Biochemist: The target is an anti-sigma factor antagonist from Micromonosporaceae: MAEFAATISEGPGHIRVALAGDCDLAVRDQLSEALLAAVSRCETVVVDLTAVDFLDSSGLHGLVAAHRAAIARGGRLFVENPTGSVAAVLDLTGVGGLLSRNGQGHDPAGGEDR

The starting antibody Fv is: VH: QVQLVQSGAEVKKPGSSVKVSCKASGGSSELRNLSWVRQAPGQGLEWMGWINTEYGLYNYAQKFQGRVIITADESSNTAYMELNSLKSEDTAVYYCAKLSELTEYEGGELKELNYPIWGQGTMVTVSS VL: DIVLTQTPLSLPVSLGDQASISCRSSQSYDNSWYGSEQHWYLQKPGQSPKLLIYKVSNRFSGVPDRFSGSGSGTDFTLKISRVEAEDLGVYFCSQKLWNGYMTFGAGTKLELK

The predicted pose of the binder on its target:
Amino acid sequence: MAEFAATISEGPGHIRVALAGDCDLAVRDQLSEALLAAVSRCETVVVDLTAVDFLDSSGLHGLVAAHRAAIARGGRLFVENPTGSVAAVLDLTGVGGLLSRNGQGHDPAGGEDR
Amino acid sequence: QVQLVQSGAEVKKPGSSVKVSCKASGGSSELRNLSWVRQAPGQGLEWMGWINTEYGLYNYAQKFQGRVIITADESSNTAYMELNSLKSEDTAVYYCAKLSELTEYEGGELKELNYPIWGQGTMVTVSS
Amino acid sequence: DIVLTQTPLSLPVSLGDQASISCRSSQSYDNSWYGSEQHWYLQKPGQSPKLLIYKVSNRFSGVPDRFSGSGSGTDFTLKISRVEAEDLGVYFCSQKLWNGYMTFGAGTKLELK
């Protein structure tokens, strides 16, 4: 049984959110709640995708929303350790560039008020 | 089959603006990873920018920052590229294109784009 | 922005020759999660560009096996083992980043001597 889990732990200067299982519509509220709680507690949030087996558009929207919430409060959120289909989806959508450790902490340069 | 159909050729005066449309048709159409690329006569390809409306993502090449606006109307499945303050060196064929090898992820399986998809091109001529 | 430098810009050949085109990126942007998004296109007069090689070394459907791609990091190469008349045109290297940003080299014109 691939049950969704979000495990929060603290590290030096950051909060780590380890996600497991399927990050889809069924867990959208749990995912969002865990990520936003982490964002409110620390300037730097690292989302560990090592144990994530499946990531769909609902999961991606949750990650993007949490990233934008972090930016809005002057912090940052990025992901680590995607593999297989999760890594492919991040690349396909362009979201991987937004959420990478080496990514910019703000919207792309063409993202002026719309 | 997915097709990208662009608006027709335009002749513009220096200092004016042009807005080129790109409509995706022929299936379940998506504005994901849609790029705009231009090619001046006898010159190479220049990437101008990219849009993914599903996630609100946009990016422009530095050369066009402040002059280009890429937008989309999801209800009509149409993207637009607007280039302002036109100069003679902006004379080019403008393409919209889906240049990603992968187009979607579905049900735990990857779906691949079999080949890139280019619009037919829109010639924009800027002359005094 | 990433700059792709192609060499040579013009490559005169005789039919049957081997040909080699270099593409050098100003920065290494290998996609560490999913692999490199370095590609090669051929454009013939009056046509849109056609994909030849994707992700460094993979031939696109219908591309003859006389075409091969190689490279890593910042250095990429396209080779044609025996040039045929249909191979003439302008070759572009390209590179795409995870954030949707993309760039093209200036092109290499493969032409008869």

Structural biologist: All structures and binding effects here are computed, and none has been tested experimentally.

Biochemist: Numbering sequentially along the heavy chain (HC) and light chain (LC), is binding impaired by LC Y34I?

Structural biologist: No, it's predicted to be preserved. LC Tyr34 rests against target Ala88 and Asp91, while isoleucine meets Ala87 and Asp91. LC Lys96 gains a salt bridge to that aspartate, and HC Thr103 settles against target Leu92, which may offset losing the ring. The starting design remains the current lead.

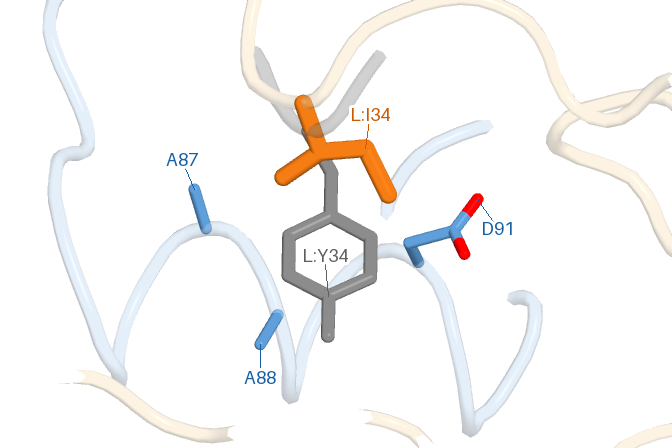
LC Y34I is shown with the old side chain gray, the new one orange, and target Ala87, Ala88 and Asp91 blue. Only one of the repeated predictions is pictured each time, with dashes for its possible hydrogen bonds; the description keeps to bonds found in a majority of the models.

Biochemist: Could HC Y55H with HC E104W give the binder a tighter hold?

Structural biologist: No, the predicted hold is far looser. HC Tyr55 nestles against target Leu60, His61, Thr93 and Val95, and its backbone hydrogen-bonds to target Arg68. HC Glu104 has no lasting contact. The mutant can't be placed reliably. The smaller, more polar histidine may suit that partly hydrophobic patch poorly, but the two mutations aren't separated.

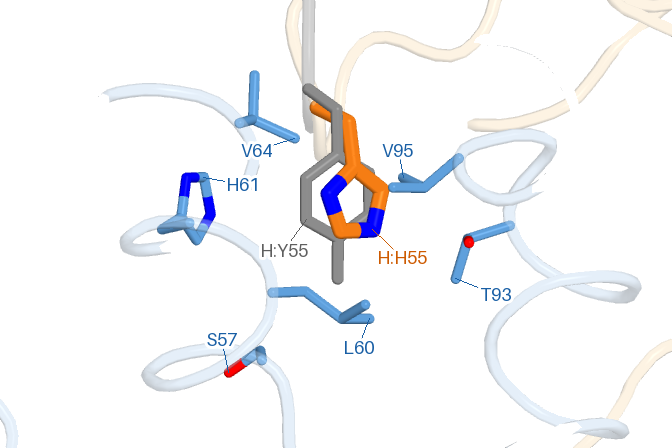
HC Y55H is laid onto the earlier pose, near target Leu60, His61, Thr93 and Val95.

Biochemist: Does the HC T103N mutant lose affinity?

Structural biologist: No, predicted affinity is preserved. Either small polar side chain only grazes target Leu92, so the position seems to contribute little. HC Tyr105 picks up a contact with target Asp56, but the current lead stays.

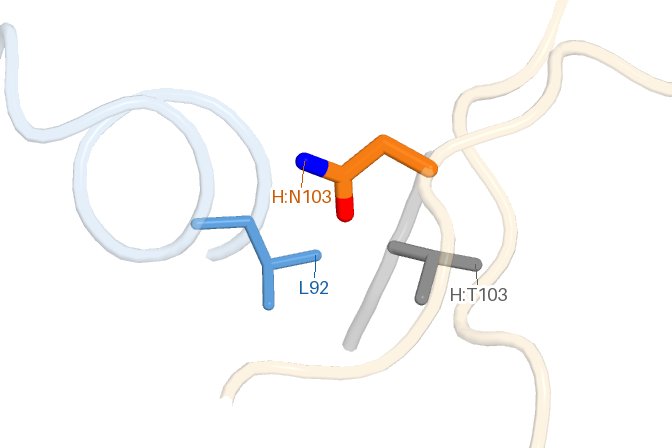
HC T103N appears beside target Leu92.

Biochemist: Is binding impaired by HC R32K, HC Y105S and LC W33T together?

Structural biologist: No, modelled binding is about the same. HC position 32 has no stable contact either way, and HC Ser105 gives up the tyrosine's contact with target Phe54. LC Trp33 spreads across target Val79, Pro82, Ala87, Leu90, Gly96 and Ser100, whereas threonine just brushes Ser85 and Ala88.

The pose shifts. HC Asn33 loses its hydrogen bond to target Leu92, HC Trp50 leaves target Gly94, and LC Tyr34 leaves target Asp91. Possibly in compensation, HC Glu54 meets target His61, HC Tyr58 meets target His106, and HC Glu104 hydrogen-bonds to target Ser57. Nothing is carried forward.

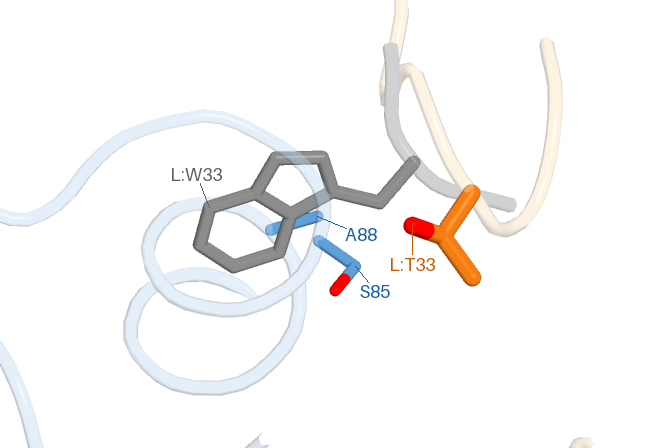
LC W33T is shown near target Ser85 and Ala88, with the old binder laid onto the new pose.

Biochemist: Could HC N52E, L57E and L102I tighten the hold?

Structural biologist: No, a much looser hold is expected. In the current lead, HC Asn52 hydrogen-bonds to the backbone of target Thr93, HC Leu57 lies against target Gly94, Val95 and Leu98, and HC Leu102 touches target Leu92. No trustworthy arrangement emerges for the mutant. Burying negative charges against backbone and nonpolar groups seems a likelier cause than the conservative isoleucine.

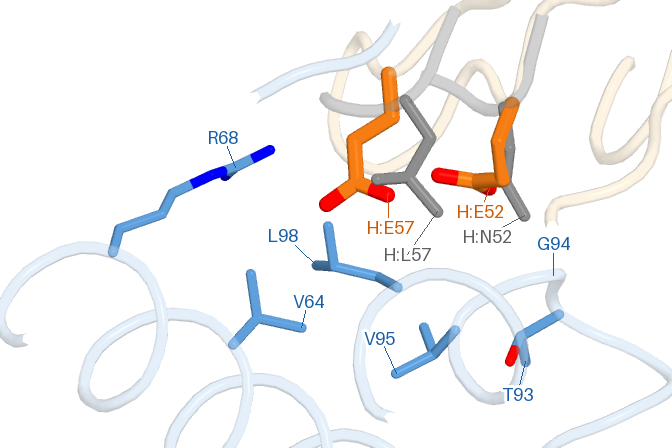
HC L57E and N52E are laid onto the earlier pose, near target Thr93, Gly94, Val95 and Leu98.

Biochemist: Does the LC G100Q mutant lose affinity?

Structural biologist: No, it gains predicted affinity. LC Gly100, in CDR-L3, makes no consistent contact. Glutamine reaches across to hydrogen-bond with the backbone of target Asp91 and lean on target Gly94. Its neutral amide probably suits this spot by bonding without adding charge beside the aspartate. This mutant becomes the current lead.

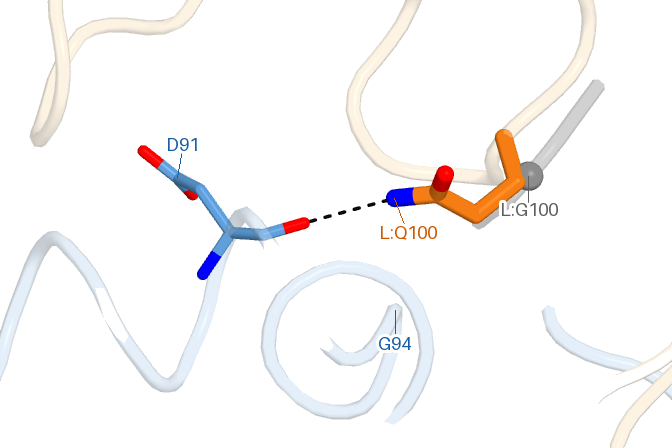
LC G100Q appears with target Asp91 and Gly94.

Biochemist: Is binding impaired by LC N31Y?

Structural biologist: Yes, predicted binding is impaired, so the mutation is dropped. LC Asn31 skims target Asp91, while tyrosine finds no regular partner, and HC Thr103 gains contact with target Leu92. These small changes don't clearly explain the loss.

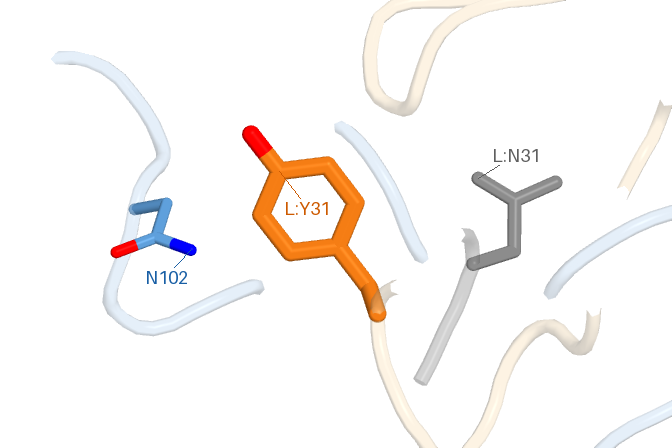
LC N31Y is shown near target Asn102, with the old binder laid onto the new pose.

Biochemist: Could HC N33F with HC E109Q give a tighter hold?

Structural biologist: No, the computed hold is far looser. HC Asn33 hydrogen-bonds to the backbone of target Leu92. Phenylalanine can't, and sits against target Thr93 instead. HC position 109 only brushes target Phe54 either way. HC Gly56 also loses its bond to target Arg68, and HC Tyr105 its contact with target Val89. I suspect the bulky ring disturbs the fit, though it isn't tried alone.

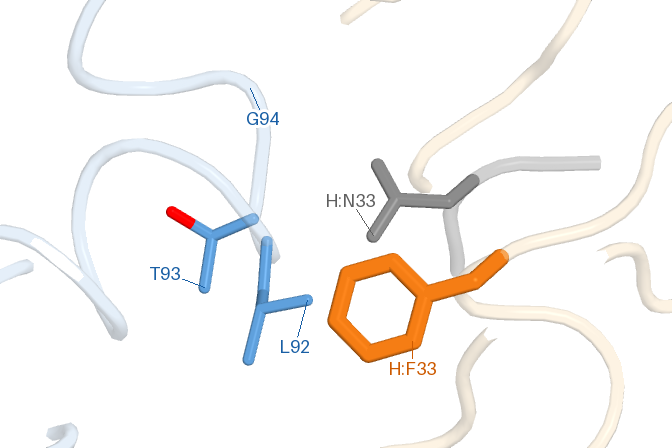
HC N33F appears with target Leu92, Thr93 and Gly94.

Biochemist: Does the mutant with HC Y55R and Y58F lose affinity?

Structural biologist: Yes, predicted affinity falls sharply, and its placement is uncertain. Arginine replaces the ring beside target Leu60 and Val95 with a flexible, charged chain. That looks more disruptive than removing the hydroxyl from HC Tyr58, which touches target Ala109 in the current lead.

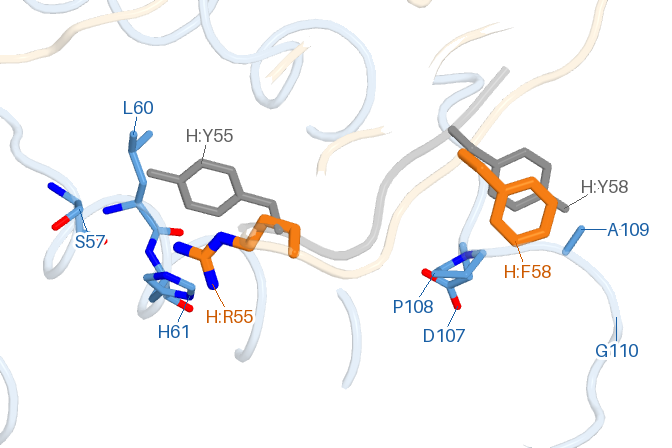
HC Y55R and Y58F are laid onto the earlier pose, near target Leu60, His61, Pro108 and Ala109.

Biochemist: Is binding impaired by HC E54R, Y55H and N59K?

Structural biologist: Yes, severely in the predictions, with no dependable bound structure. Beforehand, HC Glu54 lightly touches target Ser57 and His61, and HC Asn59 grazes target His106. Histidine again replaces the well-seated HC Tyr55, and extra positive charge in a loop facing target Arg68 may add to the cost.

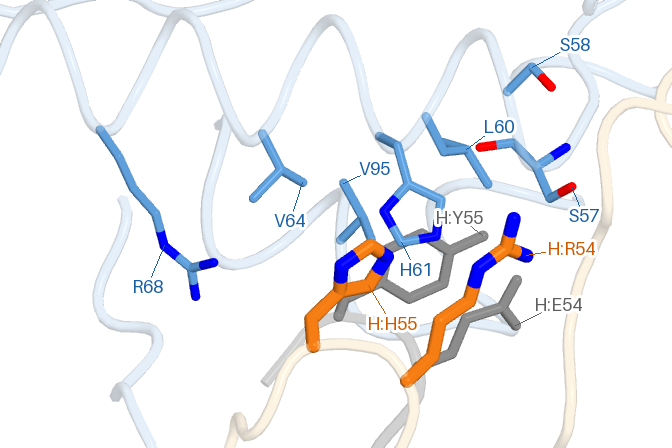
HC Y55H and E54R are laid onto the earlier pose, near target Ser57, Leu60, His61 and Arg68.

Biochemist: Could HC G56V with LC K96L and N99I tighten the hold?

Structural biologist: No, it's predicted to loosen greatly. The backbone of HC Gly56 hydrogen-bonds to target Arg68, while LC Lys96 and Asn99 skim target Asp91 and Gly97, respectively. The new contacts can't be assigned confidently. Valine might strain a turn that favors glycine, and leucine removes a positive charge near the aspartate.

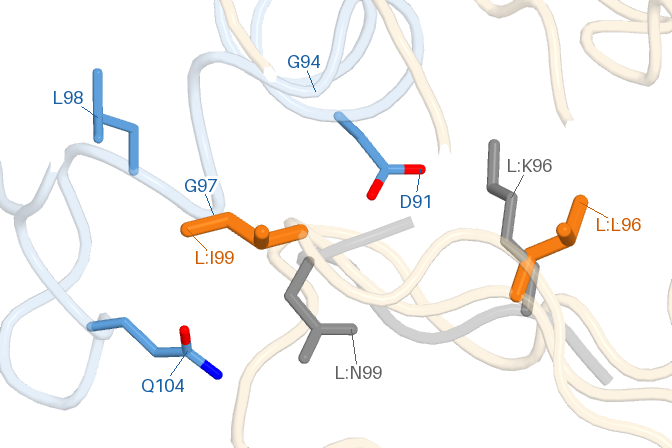
LC N99I and K96L appear with target Asp91, Gly94 and Gly97.

Biochemist: Does the mutant combining HC Y55L with LC W33N and Y34R lose affinity?

Structural biologist: Yes, a large loss is predicted, and no convincing complex emerges. HC Tyr55 no longer offers a ring to target Leu60 and His61, nor LC Trp33 to target Pro82 and Leu90, nor LC Tyr34 to target Ala88, Asp91 and Leu92. Each LC position tolerates a different replacement in earlier mutants, so the cause may be HC Leu55, these particular LC substitutes, or the combination.

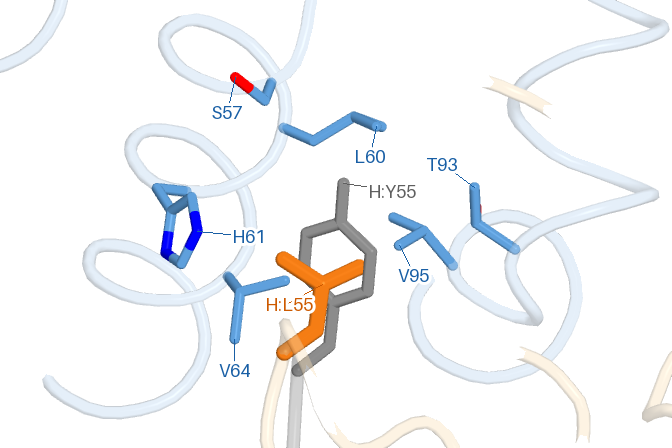
HC Y55L appears with target Leu60, His61, Thr93 and Val95.

Biochemist: Is binding impaired by HC Y55F with HC E101Q?

Structural biologist: Not at all; it's predicted to be enhanced. HC Phe55 keeps the tyrosine's contacts with target Leu60, His61, Thr93 and Val95, and its backbone bond to target Arg68, although HC Gly56 loses its own. HC position 101 has no persistent contact either way. Shedding a hydroxyl or a charge may make water easier to displace, but the contacts don't explain the gain. Both mutations join the current lead.

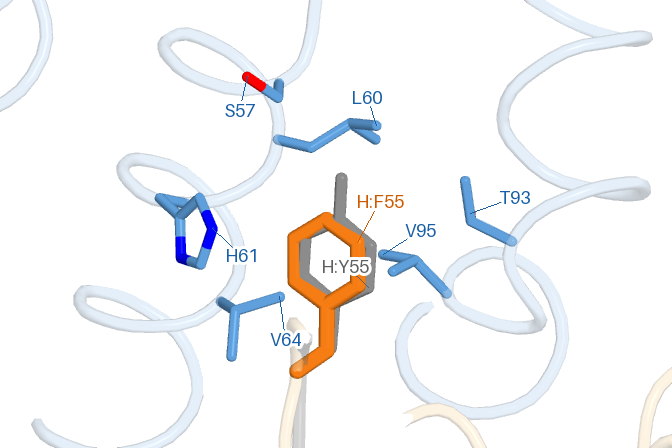
HC Y55F appears with target Leu60, His61, Val64 and Val95.

Biochemist: Could HC R32N, HC Y58F and LC D30V give a tighter hold?

Structural biologist: Yes, the modelled hold is tighter, and all three are kept. HC Tyr58 lies against target His106 and Pro108 in the current lead, whereas phenylalanine has no stable contact. Neither do the other two positions, before or after. The pose shifts, so the benefit may be indirect, and no single mutation can be credited.

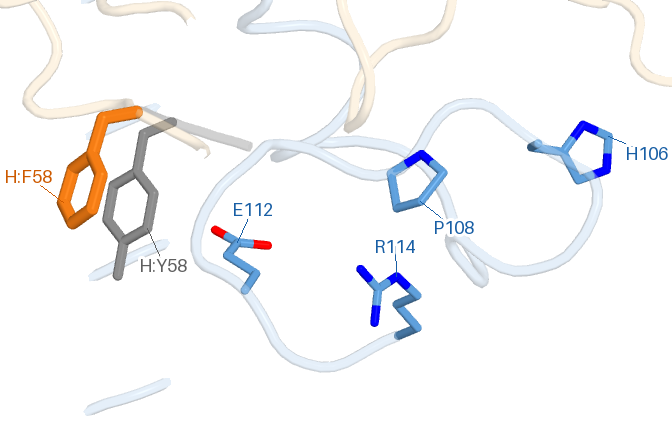
HC Y58F appears with target His106, Pro108, Glu112 and Arg114.

Biochemist: Which design is best overall?

Structural biologist: That last mutant, which is predicted to bind far better than the start and has a confidently modelled interface. It carries HC R32N, Y55F, Y58F and E101Q, plus LC D30V and G100Q: VH: QVQLVQSGAEVKKPGSSVKVSCKASGGSSELNNLSWVRQAPGQGLEWMGWINTEFGLFNYAQKFQGRVIITADESSNTAYMELNSLKSEDTAVYYCAKLSQLTEYEGGELKELNYPIWGQGTMVTVSS VL: DIVLTQTPLSLPVSLGDQASISCRSSQSYVNSWYGSEQHWYLQKPGQSPKLLIYKVSNRFSGVPDRFSGSGSGTDFTLKISRVEAEDLGVYFCSQKLWNQYMTFGAGTKLELK

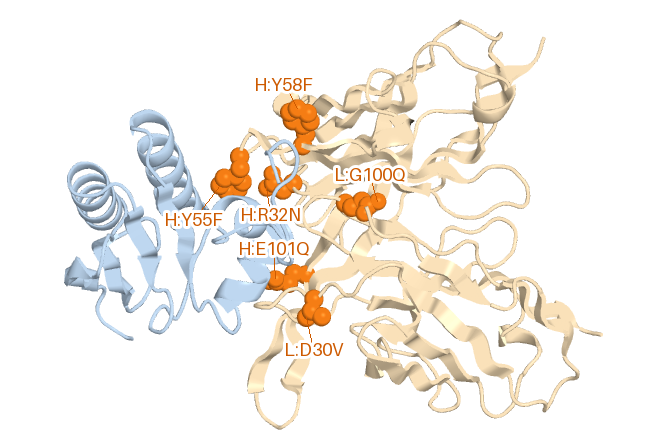
The final complex shows the target pale blue and the binder pale orange, with side chains that differ from the start as orange spheres.

Biochemist: What does this target want from a binder?

Structural biologist: The predictions favor phenylalanine or tyrosine at HC 55, against target Leu60, His61, Thr93 and Val95, with a nonpolar HC Leu57 over target Val95 and Leu98. The flat rings of HC Trp50 and LC Trp98 cover target Gly94 and Gly96. LC Trp33 and Tyr34 add surface, though each appears replaceable.

They also favor polar partners along target residues 88 to 93. In the final model, HC Asn33, Asn52 and Asn114 hydrogen-bond to that backbone, and LC Lys96 forms a salt bridge with target Asp91, despite the like charge of LC Glu37 nearby. Elsewhere, HC Glu54 hydrogen-bonds to target Ser57 and His61. Glutamine at LC 100 gives the only predicted gain traceable to one mutation, although its contacts don't persist in the final pose.

They disfavor histidine, arginine or leucine at HC 55, acids at HC 52 and 57, added bulk at HC 33 and 56, and nonpolar replacements at LC 96 and 99. All those warnings come from combined mutations, so the individual blame remains an inference.